A minibinder against a bacterial GNAT family N-acetyltransferase

The starting design is an 81-residue minibinder that lays two helices and two short strands against a bacterial GNAT family N-acetyltransferase. All structures and binding effects described here are predictions and may be mistaken.

Target sequence: MVLVAKFLKIVIMDNFPCGIEQLMPDSFLHPESDWNSGQNASGQNSSPHGSSNKSYLKRYRMELDFNPKDRVFVPELPKFYAWQEWTWKVQESHANVIFDSFNKEMDCKIFSSFHTPGGCSMLMREICLRAEFVPEATWLILSPDGPCGSIQAIMQKGKTLAIQNVGVIPQHRKKGLGKALLLKLMSSLESYNLNKITLEVSAQNLAAIQLYRNLGFRKTKLIYKEVLSFFIPS

Starting design: MKEITVAEYMERLGETYEFLTKLKDKLSESDSPQAKAAKALAAEAAAELMVKFREALINHGLMHGFGSDDDDEEDISDDDE

The binder's first strand pairs with the target's backbone at F230 and I232. Its helices cover a largely hydrophobic surface, with binder F19 against target I12, P25 and F28, and binder F53 against target M122 and L123. A loop carrying binder H64 leads into an acidic tail, which pairs with the target strand at T220 and L222 and forms salt bridges with target R61, R213 and K221. Each mutant is made from the running best, initially this design, and compared with it.

With E11Q, A38D and L62A, computed binding goes down sharply, and no reliable pose emerges. Binder E11 had rested on target T116, while A38 and L62 only grazed the target. Aspartate at 38 may be unwelcome near the hydrophobic target L8 and V11, but the three substitutions cannot be separated.

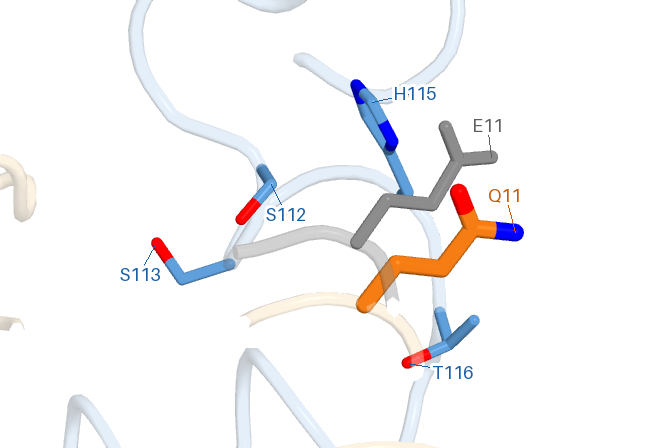
E11Q is shown near target S113, H115 and T116, with the old side chain in gray, the new one in orange and target residues in blue. In every panel, a dashed line is a polar contact in that particular model; the discussion ignores those that don't recur across predictions.

The mutant E3D, L41P, L62I is predicted to bind far more weakly and cannot be placed with confidence. Binder E3 had hydrogen-bonded to target S229, and L41 lay against target F7 and L8. Proline at 41 is a likely culprit, since it disrupts helical backbone bonding.

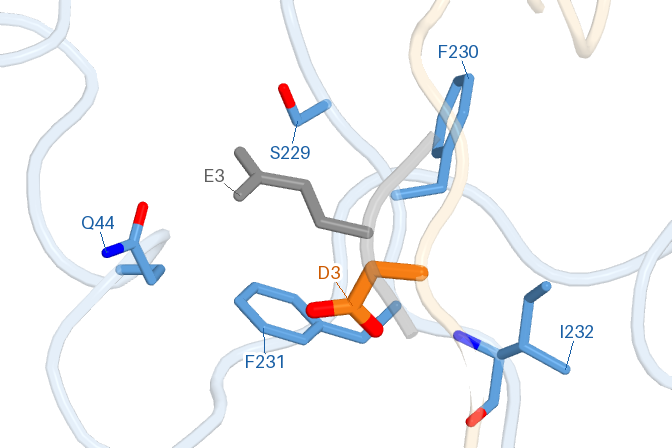
E3D is shown near target S229 and F231, with the mutant laid onto the earlier pose.

H60F, L62I and D72Y together leave computed binding about level, and the starting design stays. Binder F60 adds target F230 to the histidine's contact with L228, I62 settles against target F111, and Y72 reaches target P48. The extra packing brings no net gain, though it shows that L62I can be tolerated.

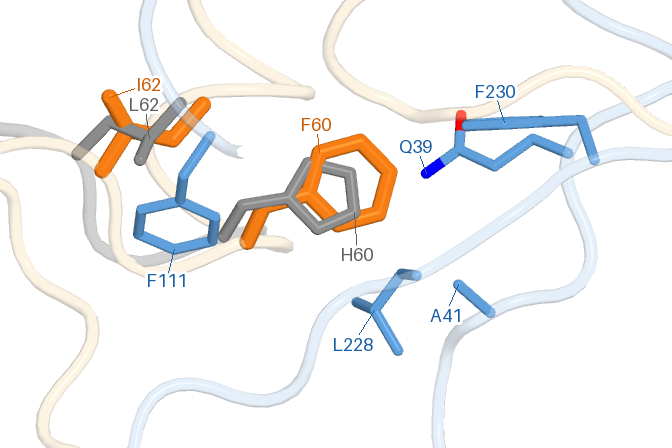
H60F and L62I are shown with target F111, L228 and F230.

Combining Y17F, R54V and E73D is expected to reduce affinity greatly, leaving no dependable pose. Binder Y17 had packed against target S121 and M122, R54 formed a salt bridge with target E126, and E73 bridged to target R61 and K221. Valine cannot pair with a charge, and the shorter aspartate may fall short of its partners.

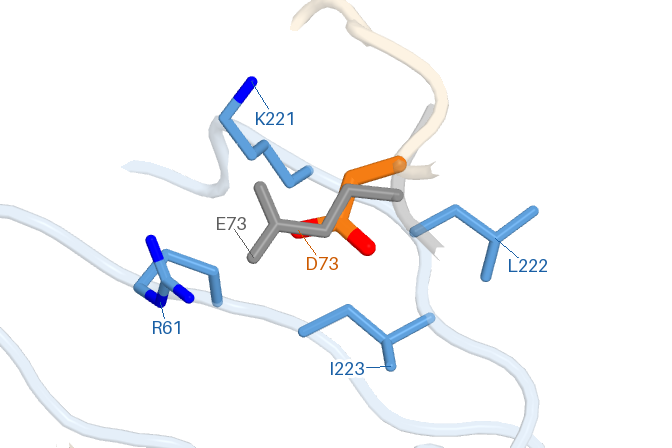
E73D is shown with target R61, K221 and I223.

Under E48K, G61I and H64Y, the modelled interface deteriorates severely, to the point that the binder's position is uncertain. Binder E48 had touched target M1, the G61 backbone bonded to target K225, and H64 bonded to target Q164, T198 and E200. A branched residue replacing glycine could strain the loop, although the other substitutions may contribute.

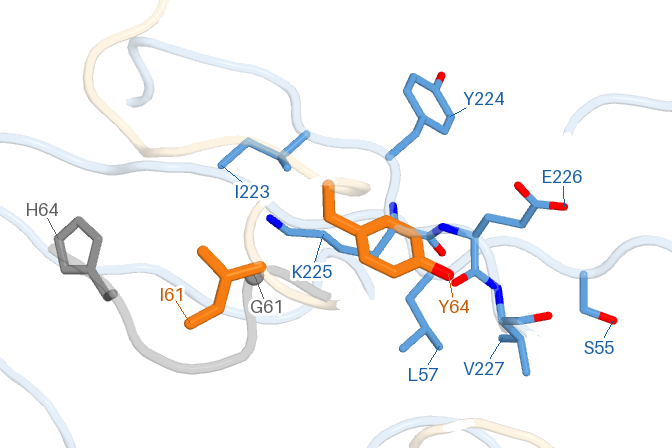
H64Y and G61I are shown with target I223, Y224 and K225, the mutant laid onto the earlier pose.

M10L, Y17F and I76L are predicted to diminish binding. Binder L10 remains marginal, F17 keeps the tyrosine's contacts and adds target G118, and L76 retains the packing around target Y60 and the backbone bond to T220. Binder M63 leaves target Q164, but the contacts offer little explanation for the decline.

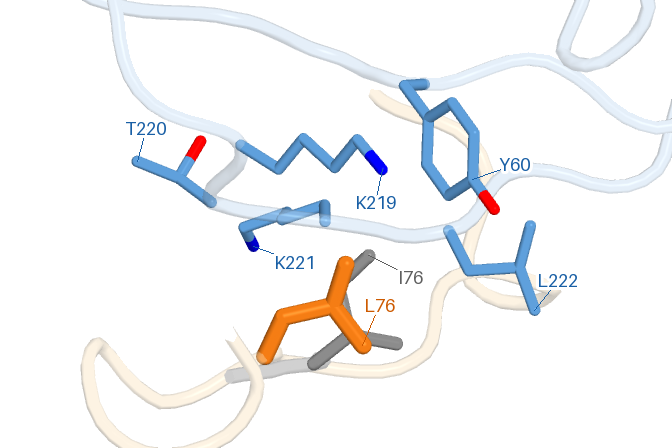
I76L is shown with target Y60 and K219 through L222.

The modelled interface improves with V6L, R12N and A38I, and this mutant becomes the running best. Binder I38 packs against target V11 and F16, where alanine barely reached the surface, so a larger hydrophobic side chain plausibly suits this patch. Binder N12 also settles against target S27. Binder L6, however, loses valine's packing and its backbone bond to target L228, so the gain belongs only to the set.

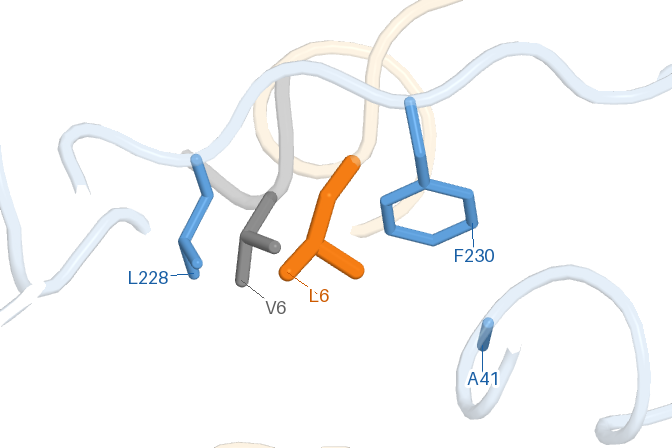
V6L is shown with target A41, L228 and F230.

Computed binding goes down with K2V and H60M. Binder V2 makes a backbone bond to target I232 and touches S234, whereas the lysine now made little contact. Binder M60 moves to target L228, giving up histidine's hydrogen bond to the backbone of target A41. That loss, along with binder M50 leaving target E126, may outweigh the gains.

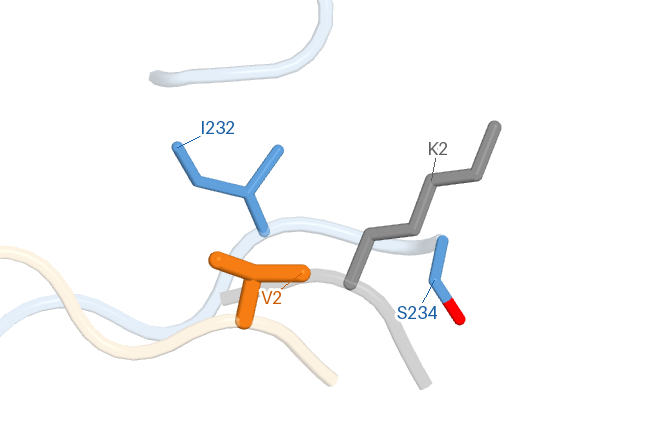
K2V is shown with target I232 and S234.

The pair F53L and E73S is predicted to bind much more weakly, with no trustworthy pose. Binder F53 had lain against target S113, M122 and L123, a site that leucine probably fills less well. Serine at 73 also removes the charge that paired with target R61 and K221. Either loss could be responsible.

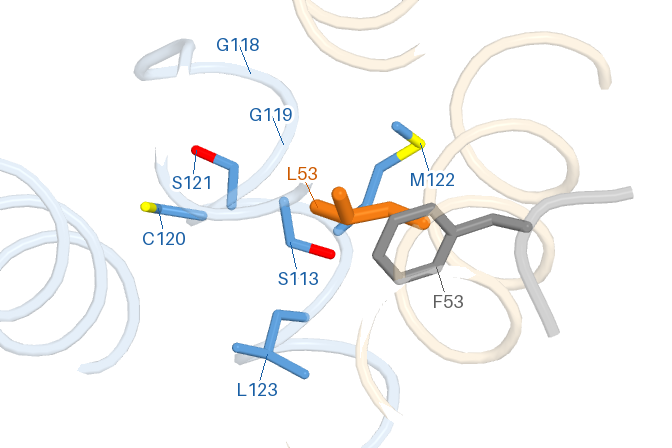
F53L is shown near target S113, M122 and L123, with the mutant laid onto the earlier pose.

E11K with H64P is expected to enhance affinity, and both substitutions are carried forward. Binder K11 gives up glutamate's hydrogen bond to target H115 and only brushes S113. Binder P64 keeps the backbone bond to target Q164 and packing against E200, but sheds histidine's other contacts. Meanwhile, the backbones of binder G65 and M1 gain bonds to target R130 and S234, respectively. Proline may hold the loop in a useful shape, which would help explain a gain despite lost side-chain bonds.

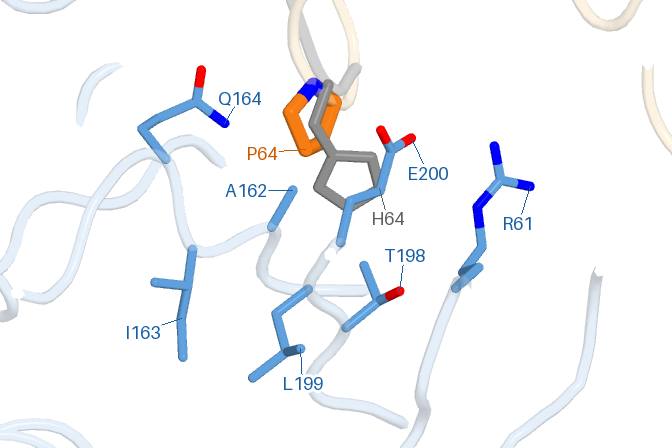
H64P is shown with target R61, Q164, T198 and E200.

K2R and A7Y are expected to reduce affinity. Binder R2 loses lysine's packing on target W35 and its backbone bond to I232, and binder M1 loses its bond to target S234. Binder Y7 reaches target S112, but this apparently does not compensate for a loosened first strand.

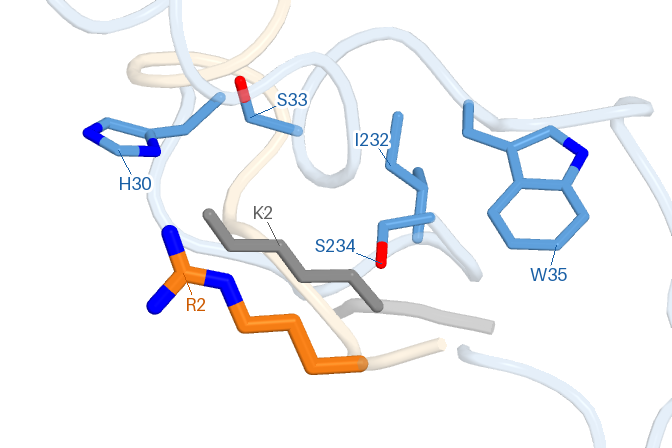
K2R is shown with target W35, I232 and S234.

When E48R and E73K are introduced, the modelled interface deteriorates. Binder R48 still touches target V4 but loses the hydrogen bond to the backbone of target M1. Binder K73 finds a salt bridge with target E200, yet places a positive charge beside target R61, glutamate's former partner. Repulsion there is a reasonable explanation, and binder D72 also loses its backbone bond to target Y224.

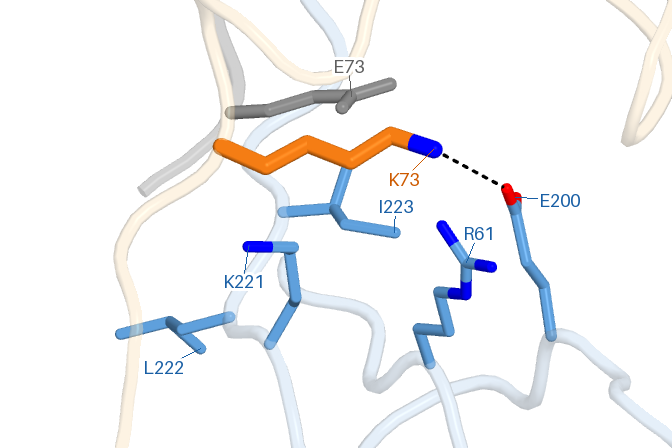
E73K is shown with target R61, E200 and K221.

The mutant M1L, E48D, E73Q is predicted to bind more weakly. Binder L1 keeps target I232 but loses F231 and the bond to S234, and D48 no longer bonds to the target's M1 backbone. Binder Q73 retains packing on target I223 without the R61 salt bridge, consistent with a preference for glutamate's charge as well as its length.

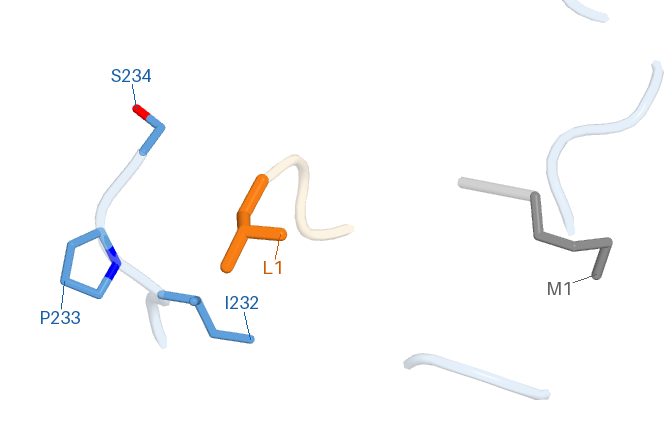
M1L is shown with target I232, P233 and S234, the old binder laid onto the new pose.

E15D, T16N and D70S are predicted to boost binding, giving a new running best. Where threonine made only glancing contact, binder N16 hydrogen-bonds to target S27 and packs against F28 and W35. Its amide seems suited to this mix of polar and aromatic partners, and binder L20 and A45 also gain contact with those rings. Binder D15 stays on target P25, while S70 gives up a salt bridge with target K225. N16 is the likeliest contributor, though it is not tested alone.

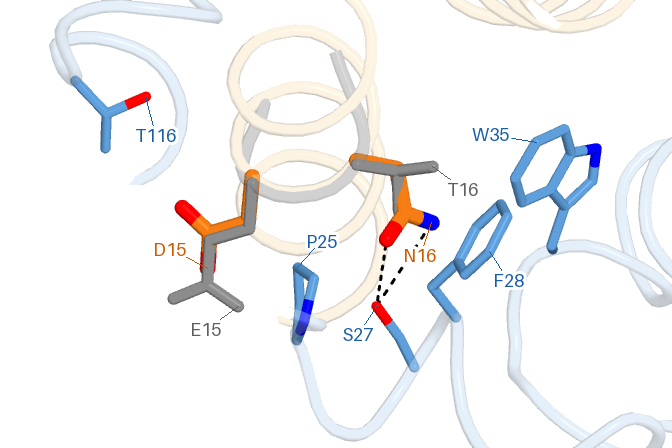
T16N and E15D are shown with target P25, S27, F28 and W35.

Computed binding goes down steeply with E18R and E48D. Binder R18 keeps the contact with target P117, and D48 shifts from target V4 to target M1. Elsewhere, binder M1 leaves target F231 and I232, and binder K2 loses its backbone bond to I232. This fraying may matter, but the local contacts do not account for so large a drop.

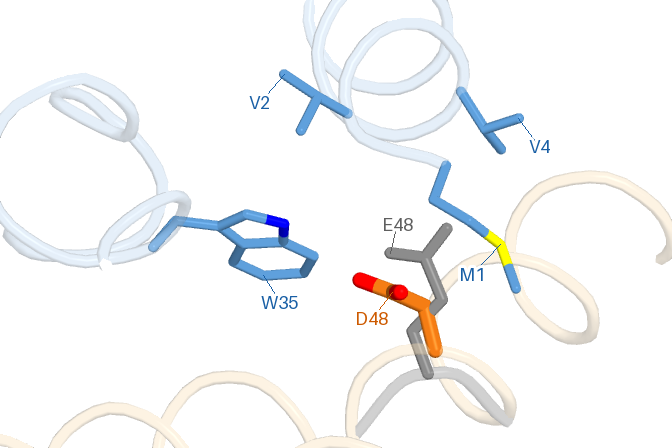
E48D is shown with target M1, V4 and W35.

Y17L, E73Y and D78N are predicted to diminish binding greatly, and no convincing pose remains. The mutant removes the binder's aromatic ring from target G118, S121 and M122, along with the charges that paired binder E73 with target R61 and binder D78 with target R213. Losing both tail salt bridges could be costly, though leucine at 17 may share the blame.

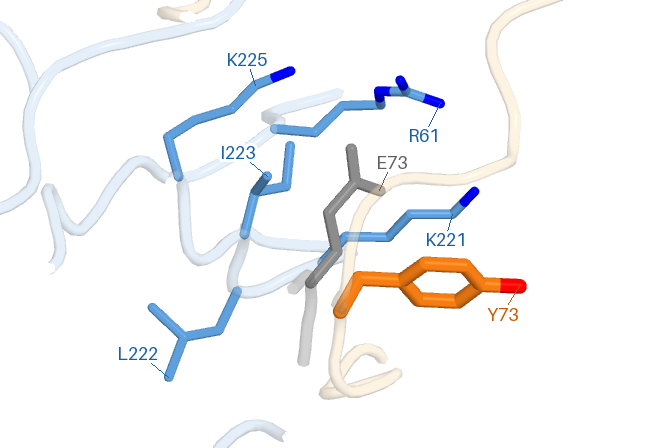
E73Y is shown with target R61, K221 and I223.

With K11D and D78N, the modelled interface deteriorates. Binder D11 trades target S113 for H115 and T116, much as glutamate sat earlier, while binder L6 and A7 leave target I110. Binder N78 makes no lasting contact, losing the salt bridge with target R213 and the hydrogen bond to the K219 backbone. Since asparagine is nearly the same size, charge is probably what holds this part of the tail.

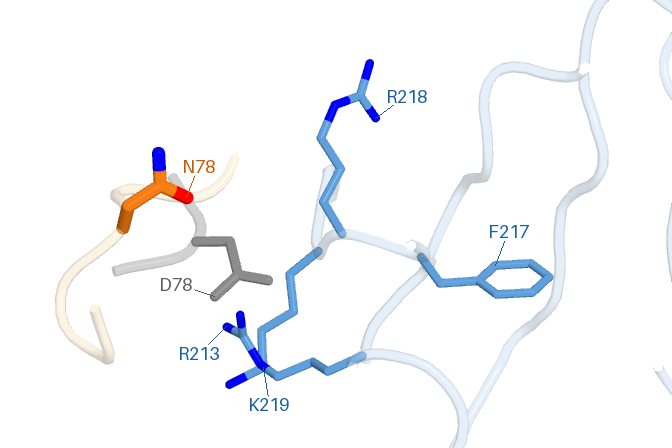
D78N is shown with target R213, R218 and K219.

A7G and M10N are expected to reduce affinity substantially. Binder G7 loses alanine's packing on target I110, and its backbone bond shifts from target S113 to S112. Binder N10 has no stable contact, where methionine covered target I110 and F114. Neighboring binder L6 and Y9 lose packing too, suggesting that this helix face needs nonpolar side chains. Glycine may also destabilize the helix.

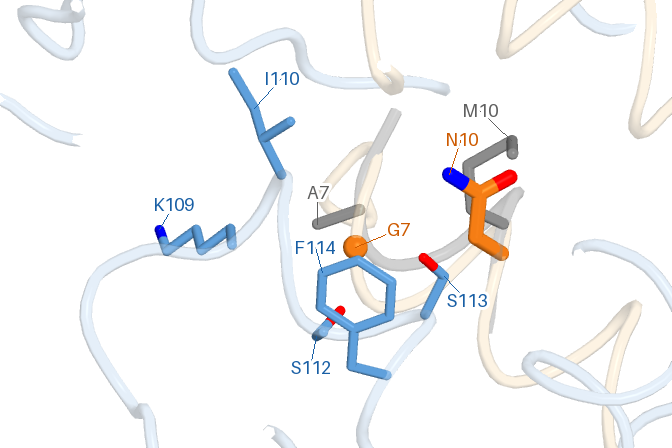
A7G and M10N are shown with target I110, S113 and F114.

The overall best design carries V6L, E11K, R12N, E15D, T16N, A38I, H64P and D70S. It is predicted to bind far more tightly than the start, with a confidently modelled interface.

Final design: MKEITLAEYMKNLGDNYEFLTKLKDKLSESDSPQAKAIKALAAEAAAELMVKFREALINHGLMPGFGSDSDDEEDISDDDE

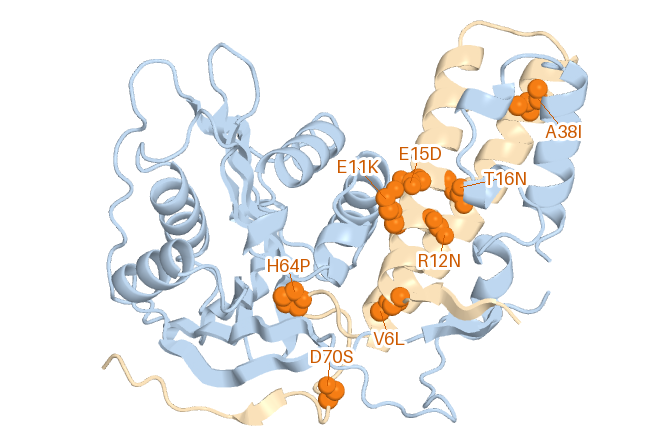
The whole final complex is shown with the target in pale blue, the binder in pale orange and side chains that differ from the start as orange spheres.

The predictions favor a binder that pairs with target strands at both ends and fills the hydrophobic surface between them. Because substitutions always come in groups, preferences at single positions remain inferences. At the binder's N-terminus, M1 and K2 are favored over the replacements tried, with backbone pairing to target F230 and I232. Nonpolar binder residues at 6, 7 and 10 suit target I110, with M10 also covering F114. Aromatic binder Y17, F19 and F53 carry central helix contacts, hydrophobic I38 and L41 suit target V11, and an amide at 16 fits beside target S27, F28 and W35. Binder position 64 accepts proline, keeping its backbone bond to target Q164.

In the tail, the predictions favor glutamate at 73 for target R61, isoleucine at 76 against target Y60, and aspartate at 78 for target R213, while the charge at 70 appears dispensable. Every mutant that replaces binder E73 or E48 has lower computed binding, even with aspartate. The models also argue against proline or glycine at the helix positions tried, polar residues on the hydrophobic patches, a bulky residue at binder G61, and smaller side chains in place of Y17 or F53.